# Fitting a minibinder to a putative RNA ligase from Acaryochloris

The surface covered by this binder is mostly loops, supported by a few strands and a little helix. It is rich in arginines, with aromatic rings and prolines scattered among them, and it belongs to a putative 2',5' RNA ligase family protein from Acaryochloris. All structures and binding outcomes here were predicted computationally, not measured.

Target sequence: MDRYFLALLPPEDIQEEVCCIQQKFAEQYQSCKALNSPPHITLQPPFDWPPDASTAHPPITALIQGLTAWAHSLQPWPVQLSGFNVFEPRVIYIHVQPTPALLALQTQLQHYCATVWDIRDTRLQSRSFIPHMTVAFRDLTRANFYASWPHFQDRPFEHHFIASCLTLLKHNGQRWETFSQAIFGA

Starting minibinder, 67 residues: MKITEIKAINDGYHYTVFLKDENGKIYVIKAVRDDEDEFLPWPDEDYTEEQLEHLVQSFEAFADAQQ

A model of the two together, with the target as the first chain:
Amino acid sequence: MDRYFLALLPPEDIQEEVCCIQQKFAEQYQSCKALNSPPHITLQPPFDWPPDASTAHPPITALIQGLTAWAHSLQPWPVQLSGFNVFEPRVIYIHVQPTPALLALQTQLQHYCATVWDIRDTRLQSRSFIPHMTVAFRDLTRANFYASWPHFQDRPFEHHFIASCLTLLKHNGQRWETFSQAIFGA
Amino acid sequence: MKITEIKAINDGYHYTVFLKDENGKIYVIKAVRDDEDEFLPWPDEDYTEEQLEHLVQSFEAFADAQQ
Repeated sequence: MDRYFLALLPPEDIQEEVCCIQQKFAEQYQSCKALNSPPHITLQPPFDWPPDASTAHPPITALIQGLTAWAHSLQPWPVQLSGFNVFEPRVIYIHVQPTPALLALQTQLQHYCATVWDIRDTRLQSRSFIPHMTVAFRDLTRANFYASWPHFQDRPFEHHFIASCLTLLKHNGQRWETFSQAIFGA
Repeated sequence: MKITEIKAINDGYHYTVFLKDENGKIYVIKAVRDDEDEFLPWPDEDYTEEQLEHLVQSFEAFADAQQ
């Protein structure tokens, strides 16, 4: 099974700034796992897709074509990044403003994925969507969470950008890589 | 212990999980769900390492079955 997820990626200049923060976590706190993907805001968590040999399952190119058509019916929307927050005591992230448009985008995408492609959040599906851009997780120990968080809690980080495309990422066995992008309408 | 009932409360990424065994004993664990859908449990001094591992595995199996 191949693994994919769907996300919004910030522009390259913001990605570079976030990667610098993630690199500092790797160097100072031995938390490297955030570097295994480009900086992103997850909209659809990871899901499995059979390799192309399955006669009973659509190929990944069918999903890509469907996502392209679906995204074209939507509009680009501003995304605001504002400071840092946590899922205590294991995750530190850049706060993403949960605007009505962003929440609606995520809801619409999840509904489209579920109804058209049978892609579901299979683990306790009624969970709330909290948009975020992770800078440290998974291999962030509790000790290093508490050592690092005070340095970020009041640290300014302010950016906004126009989300112009939906990105499909694929796991290559080691890290997540951009696999395709579906441009929103306009 | 054999876990017969599980209930979870979540806010997307934080989970408080209540597990009940065959004798009606209640166990409580806390976890954070990461971006790769793994549950990262908190250490809990009230449980042995073996008990915590079993409780977490029971919850993960429950979460997988909720499709």

The starting binder could not be placed on the target with confidence. It served as the first lead, and each design was made from the current lead and compared with it.

## Design 1: valine 32 to glycine, leucine 40 to serine

Given valine 32 to glycine and leucine 40 to serine, the model expected diminished binding. The substitutions removed hydrophobic side chains from the binder's third and fourth strands. Neither version had a reliable pose, so contacts could not explain the decline, and the starting sequence stayed.

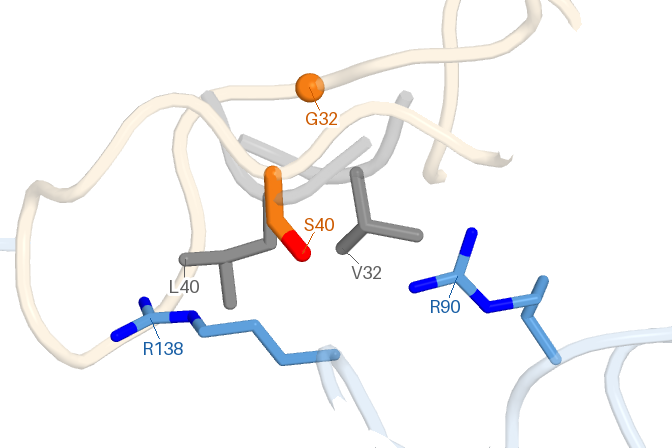
Valine 32 to glycine and leucine 40 to serine, with the old binder laid onto the new pose, old side chains in gray, new ones in orange, and target Arg90 and Arg138 in blue. Here and below, any dashes link polar atoms that lie close in one sampled model; some don't hold up in repeat predictions, and the text doesn't count them.

## Design 2: glutamine 67 to histidine

With glutamine 67 changed to histidine, predicted affinity held about steady. Altering the binder's last residue left its placement uncertain, and the substitution was not kept.

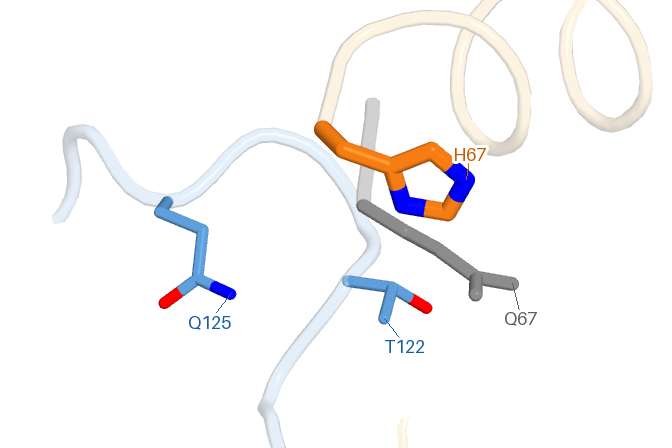
Glutamine 67 to histidine, with target Thr122 and Gln125.

## Design 3: arginine 33 to glutamine, proline 41 to alanine

As far as predicted binding went, arginine 33 to glutamine with proline 41 to alanine was beneficial. A credible pose emerged: Gln33, on the binder's third strand, hydrogen-bonded to target Arg127, while the backbone of Ala41, on the fourth, bonded to target Arg90.

Removing a positive charge may have eased the approach to these arginines, and replacing proline may have relaxed the strand. Their contributions could not be separated, and both entered the current lead.

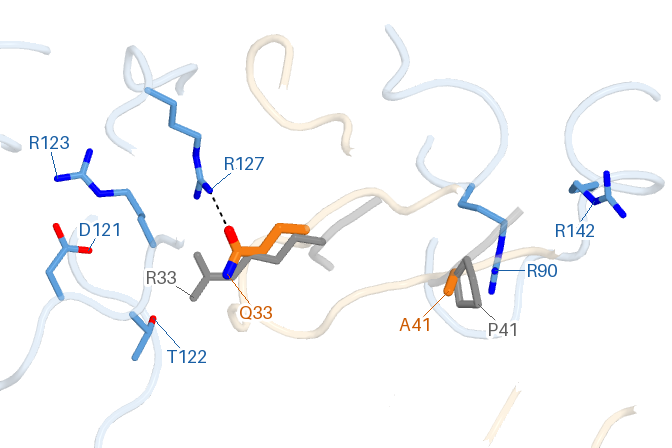
Arginine 33 to glutamine and proline 41 to alanine, with target residues including Arg90, Arg123 and Arg127.

## Design 4: tyrosine 13 to glutamate, aspartate 35 to serine

On this prediction, tyrosine 13 to glutamate with aspartate 35 to serine made binding far weaker. Both positions lie in binder loops. Tyr13 had nestled against target Phe87, Arg127, Ile130 and His132 and hydrogen-bonded to the Ile130 backbone. Binder Asp35 had touched target His132 and bonded to Thr134.

The variant had no dependable pose and was dropped. Losing either the ring or the aspartate could have been responsible.

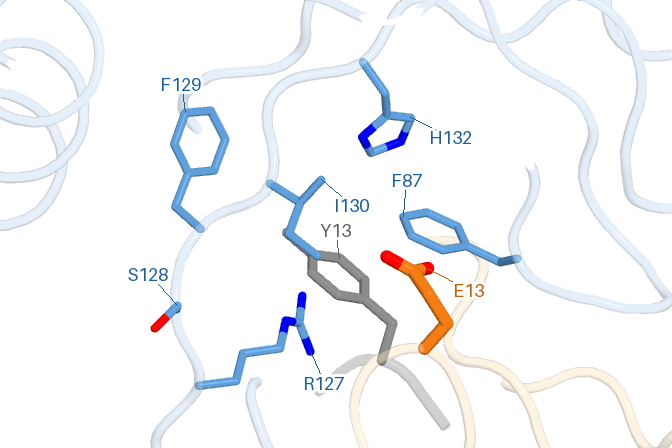
Tyrosine 13 to glutamate, laid onto the earlier pose, with target Phe87, Arg127, Ile130 and His132.

## Design 5: asparagine 10 to glutamine, phenylalanine 62 to tyrosine

When asparagine 10 to glutamine and phenylalanine 62 to tyrosine were introduced, the computed verdict was improvement. On the binder's first strand, Asn10 had only grazed target residues 125 to 127. Gln10 rested against target Gln125 and hydrogen-bonded to its backbone, plausibly thanks to its longer reach.

In the binder's helix, Phe62 had brushed target Leu124, whereas Tyr62 made no lasting contact. Binder Val32 also gained contact with target Arg90. Both substitutions were carried forward, their separate effects unknown.

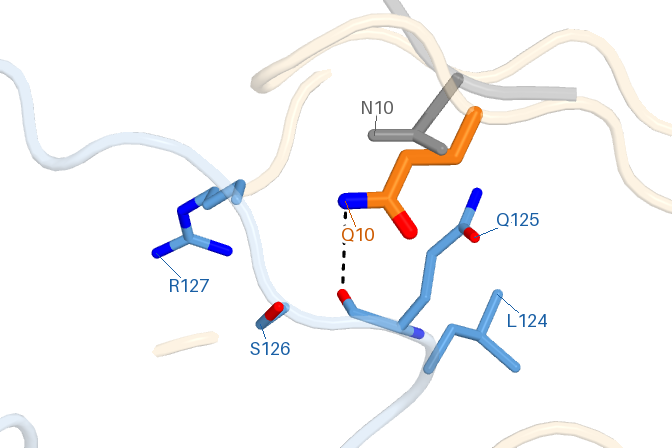
Asparagine 10 to glutamine, with target Leu124, Gln125, Ser126 and Arg127.

## Design 6: tyrosine 13 to phenylalanine, phenylalanine 39 to asparagine

Given tyrosine 13 to phenylalanine and phenylalanine 39 to asparagine, the model expected greatly diminished binding. The first removed the hydroxyl available to bond with the backbone of target Ile130. The second removed a fourth-strand ring that had lightly touched target Arg123. Either loss might explain why the binder no longer docked convincingly, and neither substitution was kept.

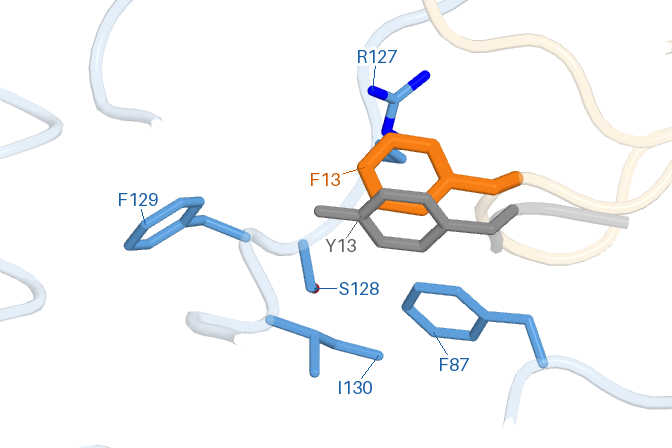
Tyrosine 13 to phenylalanine, laid onto the earlier pose, with target Phe87, Arg127 and Ile130.

## Design 7: glutamate 36 to glycine, tryptophan 42 to glutamine

Under glutamate 36 to glycine and tryptophan 42 to glutamine, predicted affinity fell sharply. Glu36, in a binder loop, had formed a salt bridge with target Arg138, hydrogen-bonded to Trp176 and leaned on Pro46. Trp42, on the binder's fourth strand, had covered target Pro89, Arg90 and Arg142.

The pose became uncertain, probably because two well-connected side chains disappeared at once. The current lead stood.

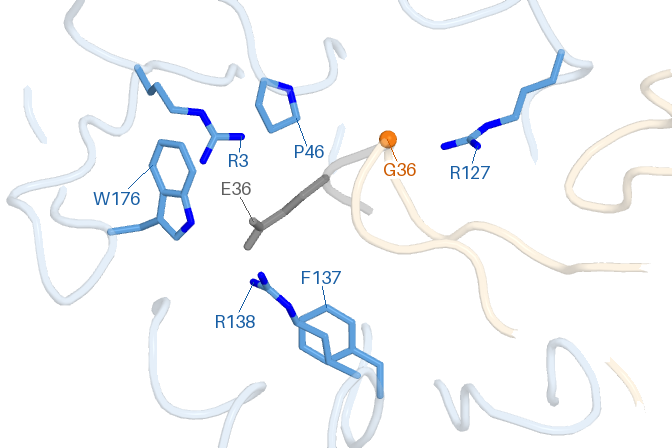
Glutamate 36 to glycine, with target Arg3, Pro46, Arg138 and Trp176.

## Design 8: aspartate 21 to alanine, proline 43 to serine

For modelled binding, aspartate 21 to alanine with proline 43 to serine was beneficial. Position 21, on the binder's second strand, had no stable target contact in either form. In a binder loop, Pro43 had skimmed target Arg142, and Ser43 now made a backbone hydrogen bond to it. Neighboring binder Asp44 gained a salt bridge to the same arginine, while binder Asp35 traded target His132 for His40.

Removing proline may have let the loop settle around Arg142, although that substitution was not tested alone. Both joined the current lead.

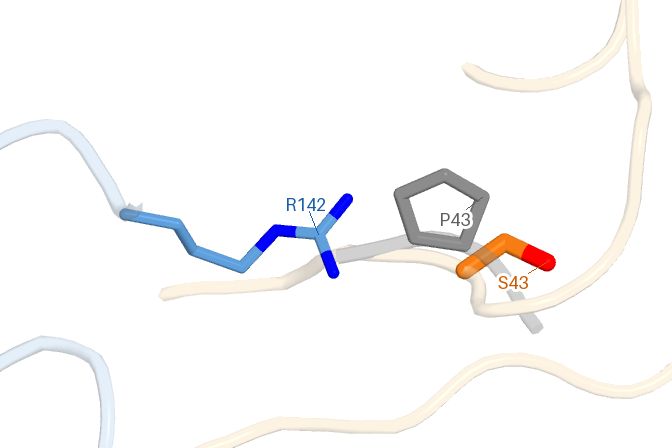
Proline 43 to serine, with target Arg142.

## Design 9: tryptophan 42 to glutamine, alanine 63 to leucine

On this prediction, tryptophan 42 to glutamine with alanine 63 to leucine made binding much weaker. Glutamine again replaced the broad ring lying on target Pro89, Arg90 and Arg142. In the binder's helix, leucine added bulk where Ala63 had fitted against target Leu124. No trustworthy pose remained, perhaps through lost packing, crowding or both, and the pair was discarded.

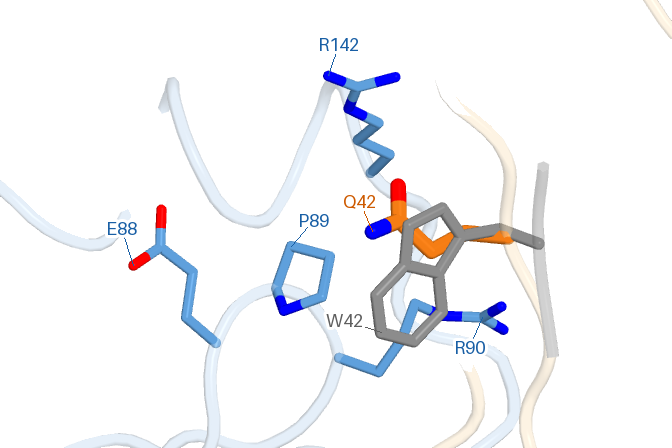
Tryptophan 42 to glutamine, with target Glu88, Pro89, Arg90 and Arg142.

## Design 10: phenylalanine 39 to glutamine

When phenylalanine 39 to glutamine was introduced, the computed verdict was severe impairment. Binder Phe39 had lain against target Arg123, but glutamine found no steady partner. The pose shifted, and despite some new contacts, binder Tyr13 lost its bond to target Ile130, while binder Tyr15 and Val32 left target Leu124 and Phe87, respectively.

This lone substitution suggested that the ring helped position the wider interface. Phe39 stayed.

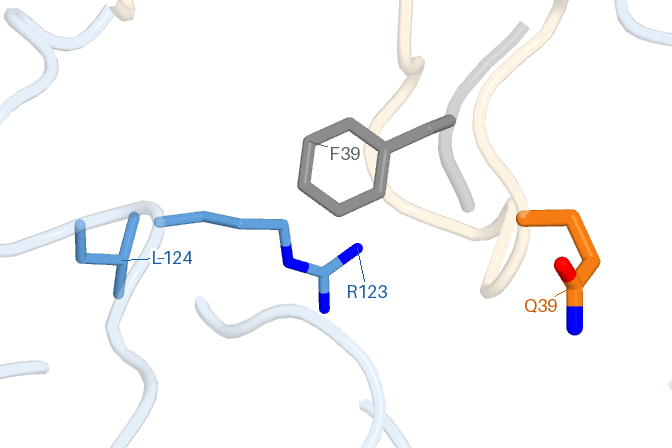
Phenylalanine 39 to glutamine, with target Arg123 and Leu124.

## Design 11: tyrosine 13 to valine

Given tyrosine 13 to valine, the model expected reduced binding. Valine still touched target Phe87 and Arg127 but lost both the packing and the hydrogen bond with Ile130. Binder Val32 also slipped off target Phe87. A short hydrophobic side chain apparently did only part of tyrosine's job, and the current lead was retained.

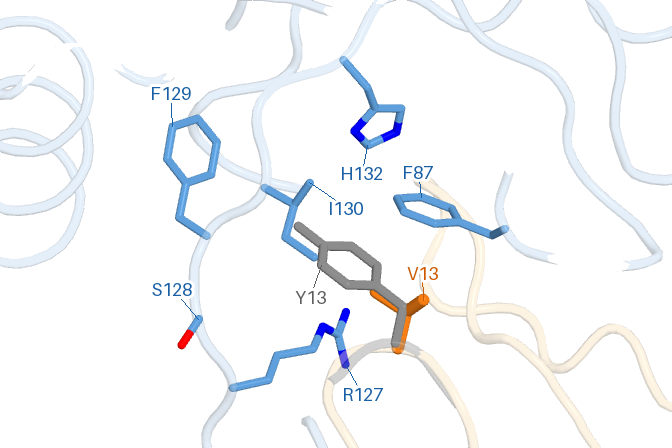
Tyrosine 13 to valine, with target Phe87, Arg127 and Ile130.

## Design 12: glutamine 66 to lysine

With glutamine 66 changed to lysine, predicted affinity stayed about level. At this position in the binder's helix, both residues rested on target Leu124, presumably through their similar hydrocarbon stems. The substitution was not adopted.

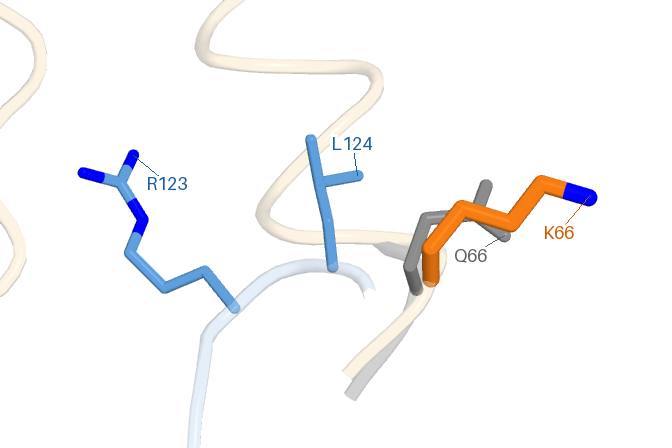
Glutamine 66 to lysine, with target Arg123 and Leu124.

## Design 13: tyrosine 15 to phenylalanine, tryptophan 42 to valine

As far as predicted binding went, tyrosine 15 to phenylalanine with tryptophan 42 to valine was highly detrimental. On the binder's second strand, Phe15 preserved the contact with target Leu124. Binder Val42, however, reached only target Pro89, giving up Arg90 and Arg142. Binder Tyr13 also lost its bond to target Ile130.

The contacts pointed to the missing tryptophan without clearing the other substitution. Neither was kept.

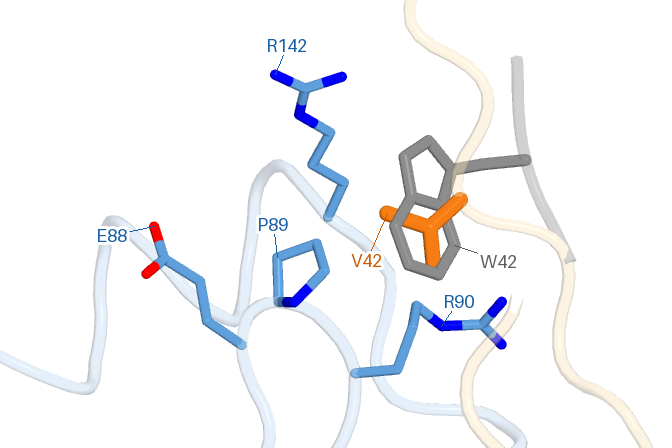
Tryptophan 42 to valine, with target Pro89, Arg90 and Arg142.

## Design 14: aspartate 37 to glycine

On this prediction, aspartate 37 to glycine made binding stronger. Asp37, on the binder's fourth strand, had touched target Pro45 and Thr122 and formed a salt bridge with Arg127. Glycine retained only the backbone hydrogen bond to target Arg123.

Elsewhere, binder Gln33 gained packing on target Gln125 and a backbone hydrogen bond to Arg127, and binder Gln10 bonded to the backbone of target Ser126. Binder Asp35 lost its bond to target His40. Glycine's small size or flexibility may have allowed a closer fit that outweighed the losses. This became the current lead.

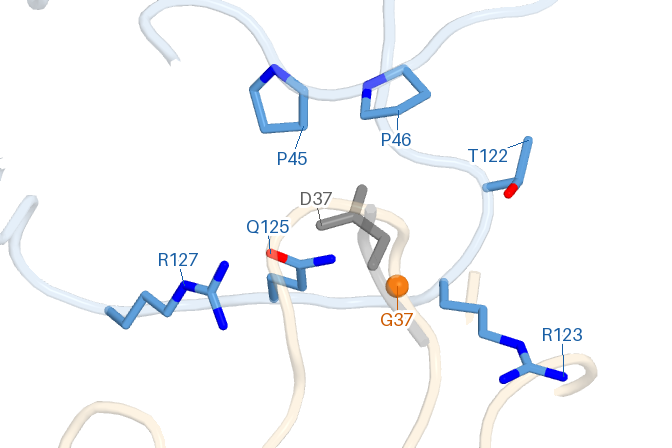
Aspartate 37 to glycine, with target Pro45, Thr122, Arg123 and Arg127.

## Design 15: tyrosine 13 to methionine, alanine 41 to lysine

When tyrosine 13 to methionine and alanine 41 to lysine were introduced, the computed verdict was major impairment. Of tyrosine's partners, methionine kept only target Phe87. Lysine lost alanine's backbone bond to target Arg90 and scarcely met that residue, possibly because like charges repel. The contacts just gained by binder Gln10 and Gln33 vanished too, and the pair was rejected.

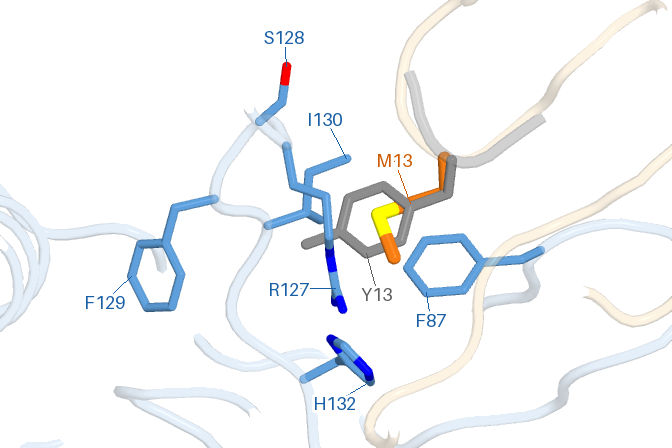
Tyrosine 13 to methionine, with target Phe87, Arg127 and Ile130.

## Design 16: glutamate 36 to leucine, tryptophan 42 to aspartate

Given glutamate 36 to leucine and tryptophan 42 to aspartate, the model expected diminished binding. Leucine settled among target Phe5, Pro46, Phe137 and Trp176, but surrendered glutamate's salt bridges to Arg3 and Arg138 and its hydrogen bond to Trp176. Aspartate kept contact with target Pro89 and formed a salt bridge with Arg142, but lost Arg90.

The new contacts may explain why the decline was milder than in other designs lacking Trp42. The current lead remained.

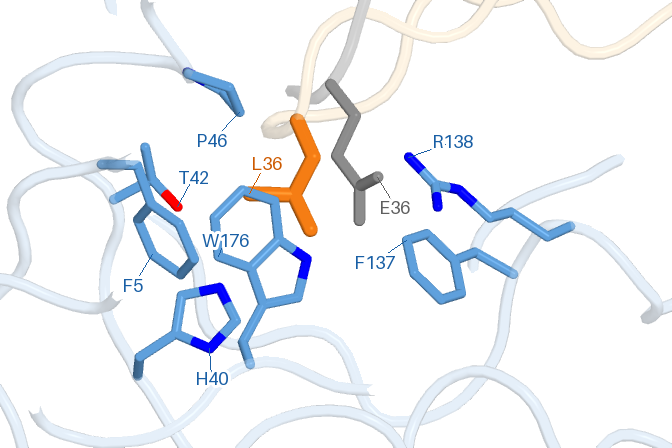
Glutamate 36 to leucine, with target Phe5, Pro46, Phe137, Arg138 and Trp176.

## What this target wants from a binder

Design 14 was the best overall, with a confidently modelled interface and far better predicted binding than the start. Its new residues were Gln10, Ala21, Gln33, Gly37, Ala41, Ser43 and Tyr62.

Final sequence: MKITEIKAIQDGYHYTVFLKAENGKIYVIKAVQDDEGEFLAWSDEDYTEEQLEHLVQSFEAYADAQQ

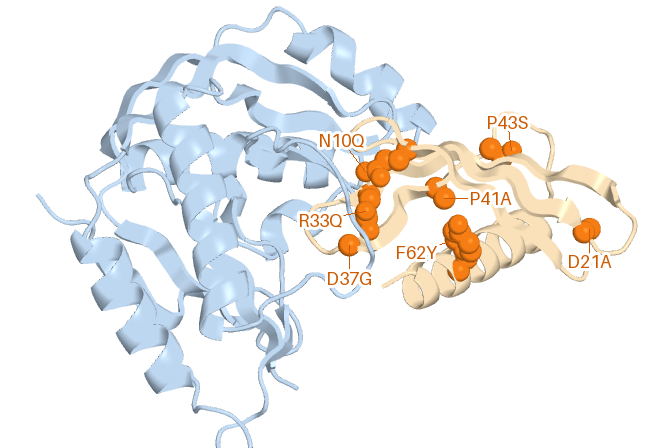
The final complex, with the target in pale blue, the binder in pale orange, and side chains that differ from the start as orange spheres.

The predictions favored three aromatic anchors on the binder: Tyr13 against target Phe87, Arg127 and Ile130; Phe39 against target Arg123; and Trp42 across target Pro89, Arg90 and Arg142. Single substitutions supported the first two, while Trp42 was only ever changed in pairs.

Around these rings, acidic binder residues met the target's arginines. Glu36 paired with Arg3 and Arg138, Asp34 with Arg138, Asp35 with Arg127, Asp44 with Arg142, and Glu60 and Asp64 with Arg123, though none of these acids was tested alone. The favored designs also had glutamines at binder positions 10 and 33, and small residues making backbone hydrogen bonds at 37, 41 and 43.

The predictions argued against replacing the aromatic anchors and, more tentatively, against positive charge at binder positions 33 and 41 or proline at 41 and 43. Nor did they favor keeping every salt bridge: at position 37, the preferred residue had no side chain at all.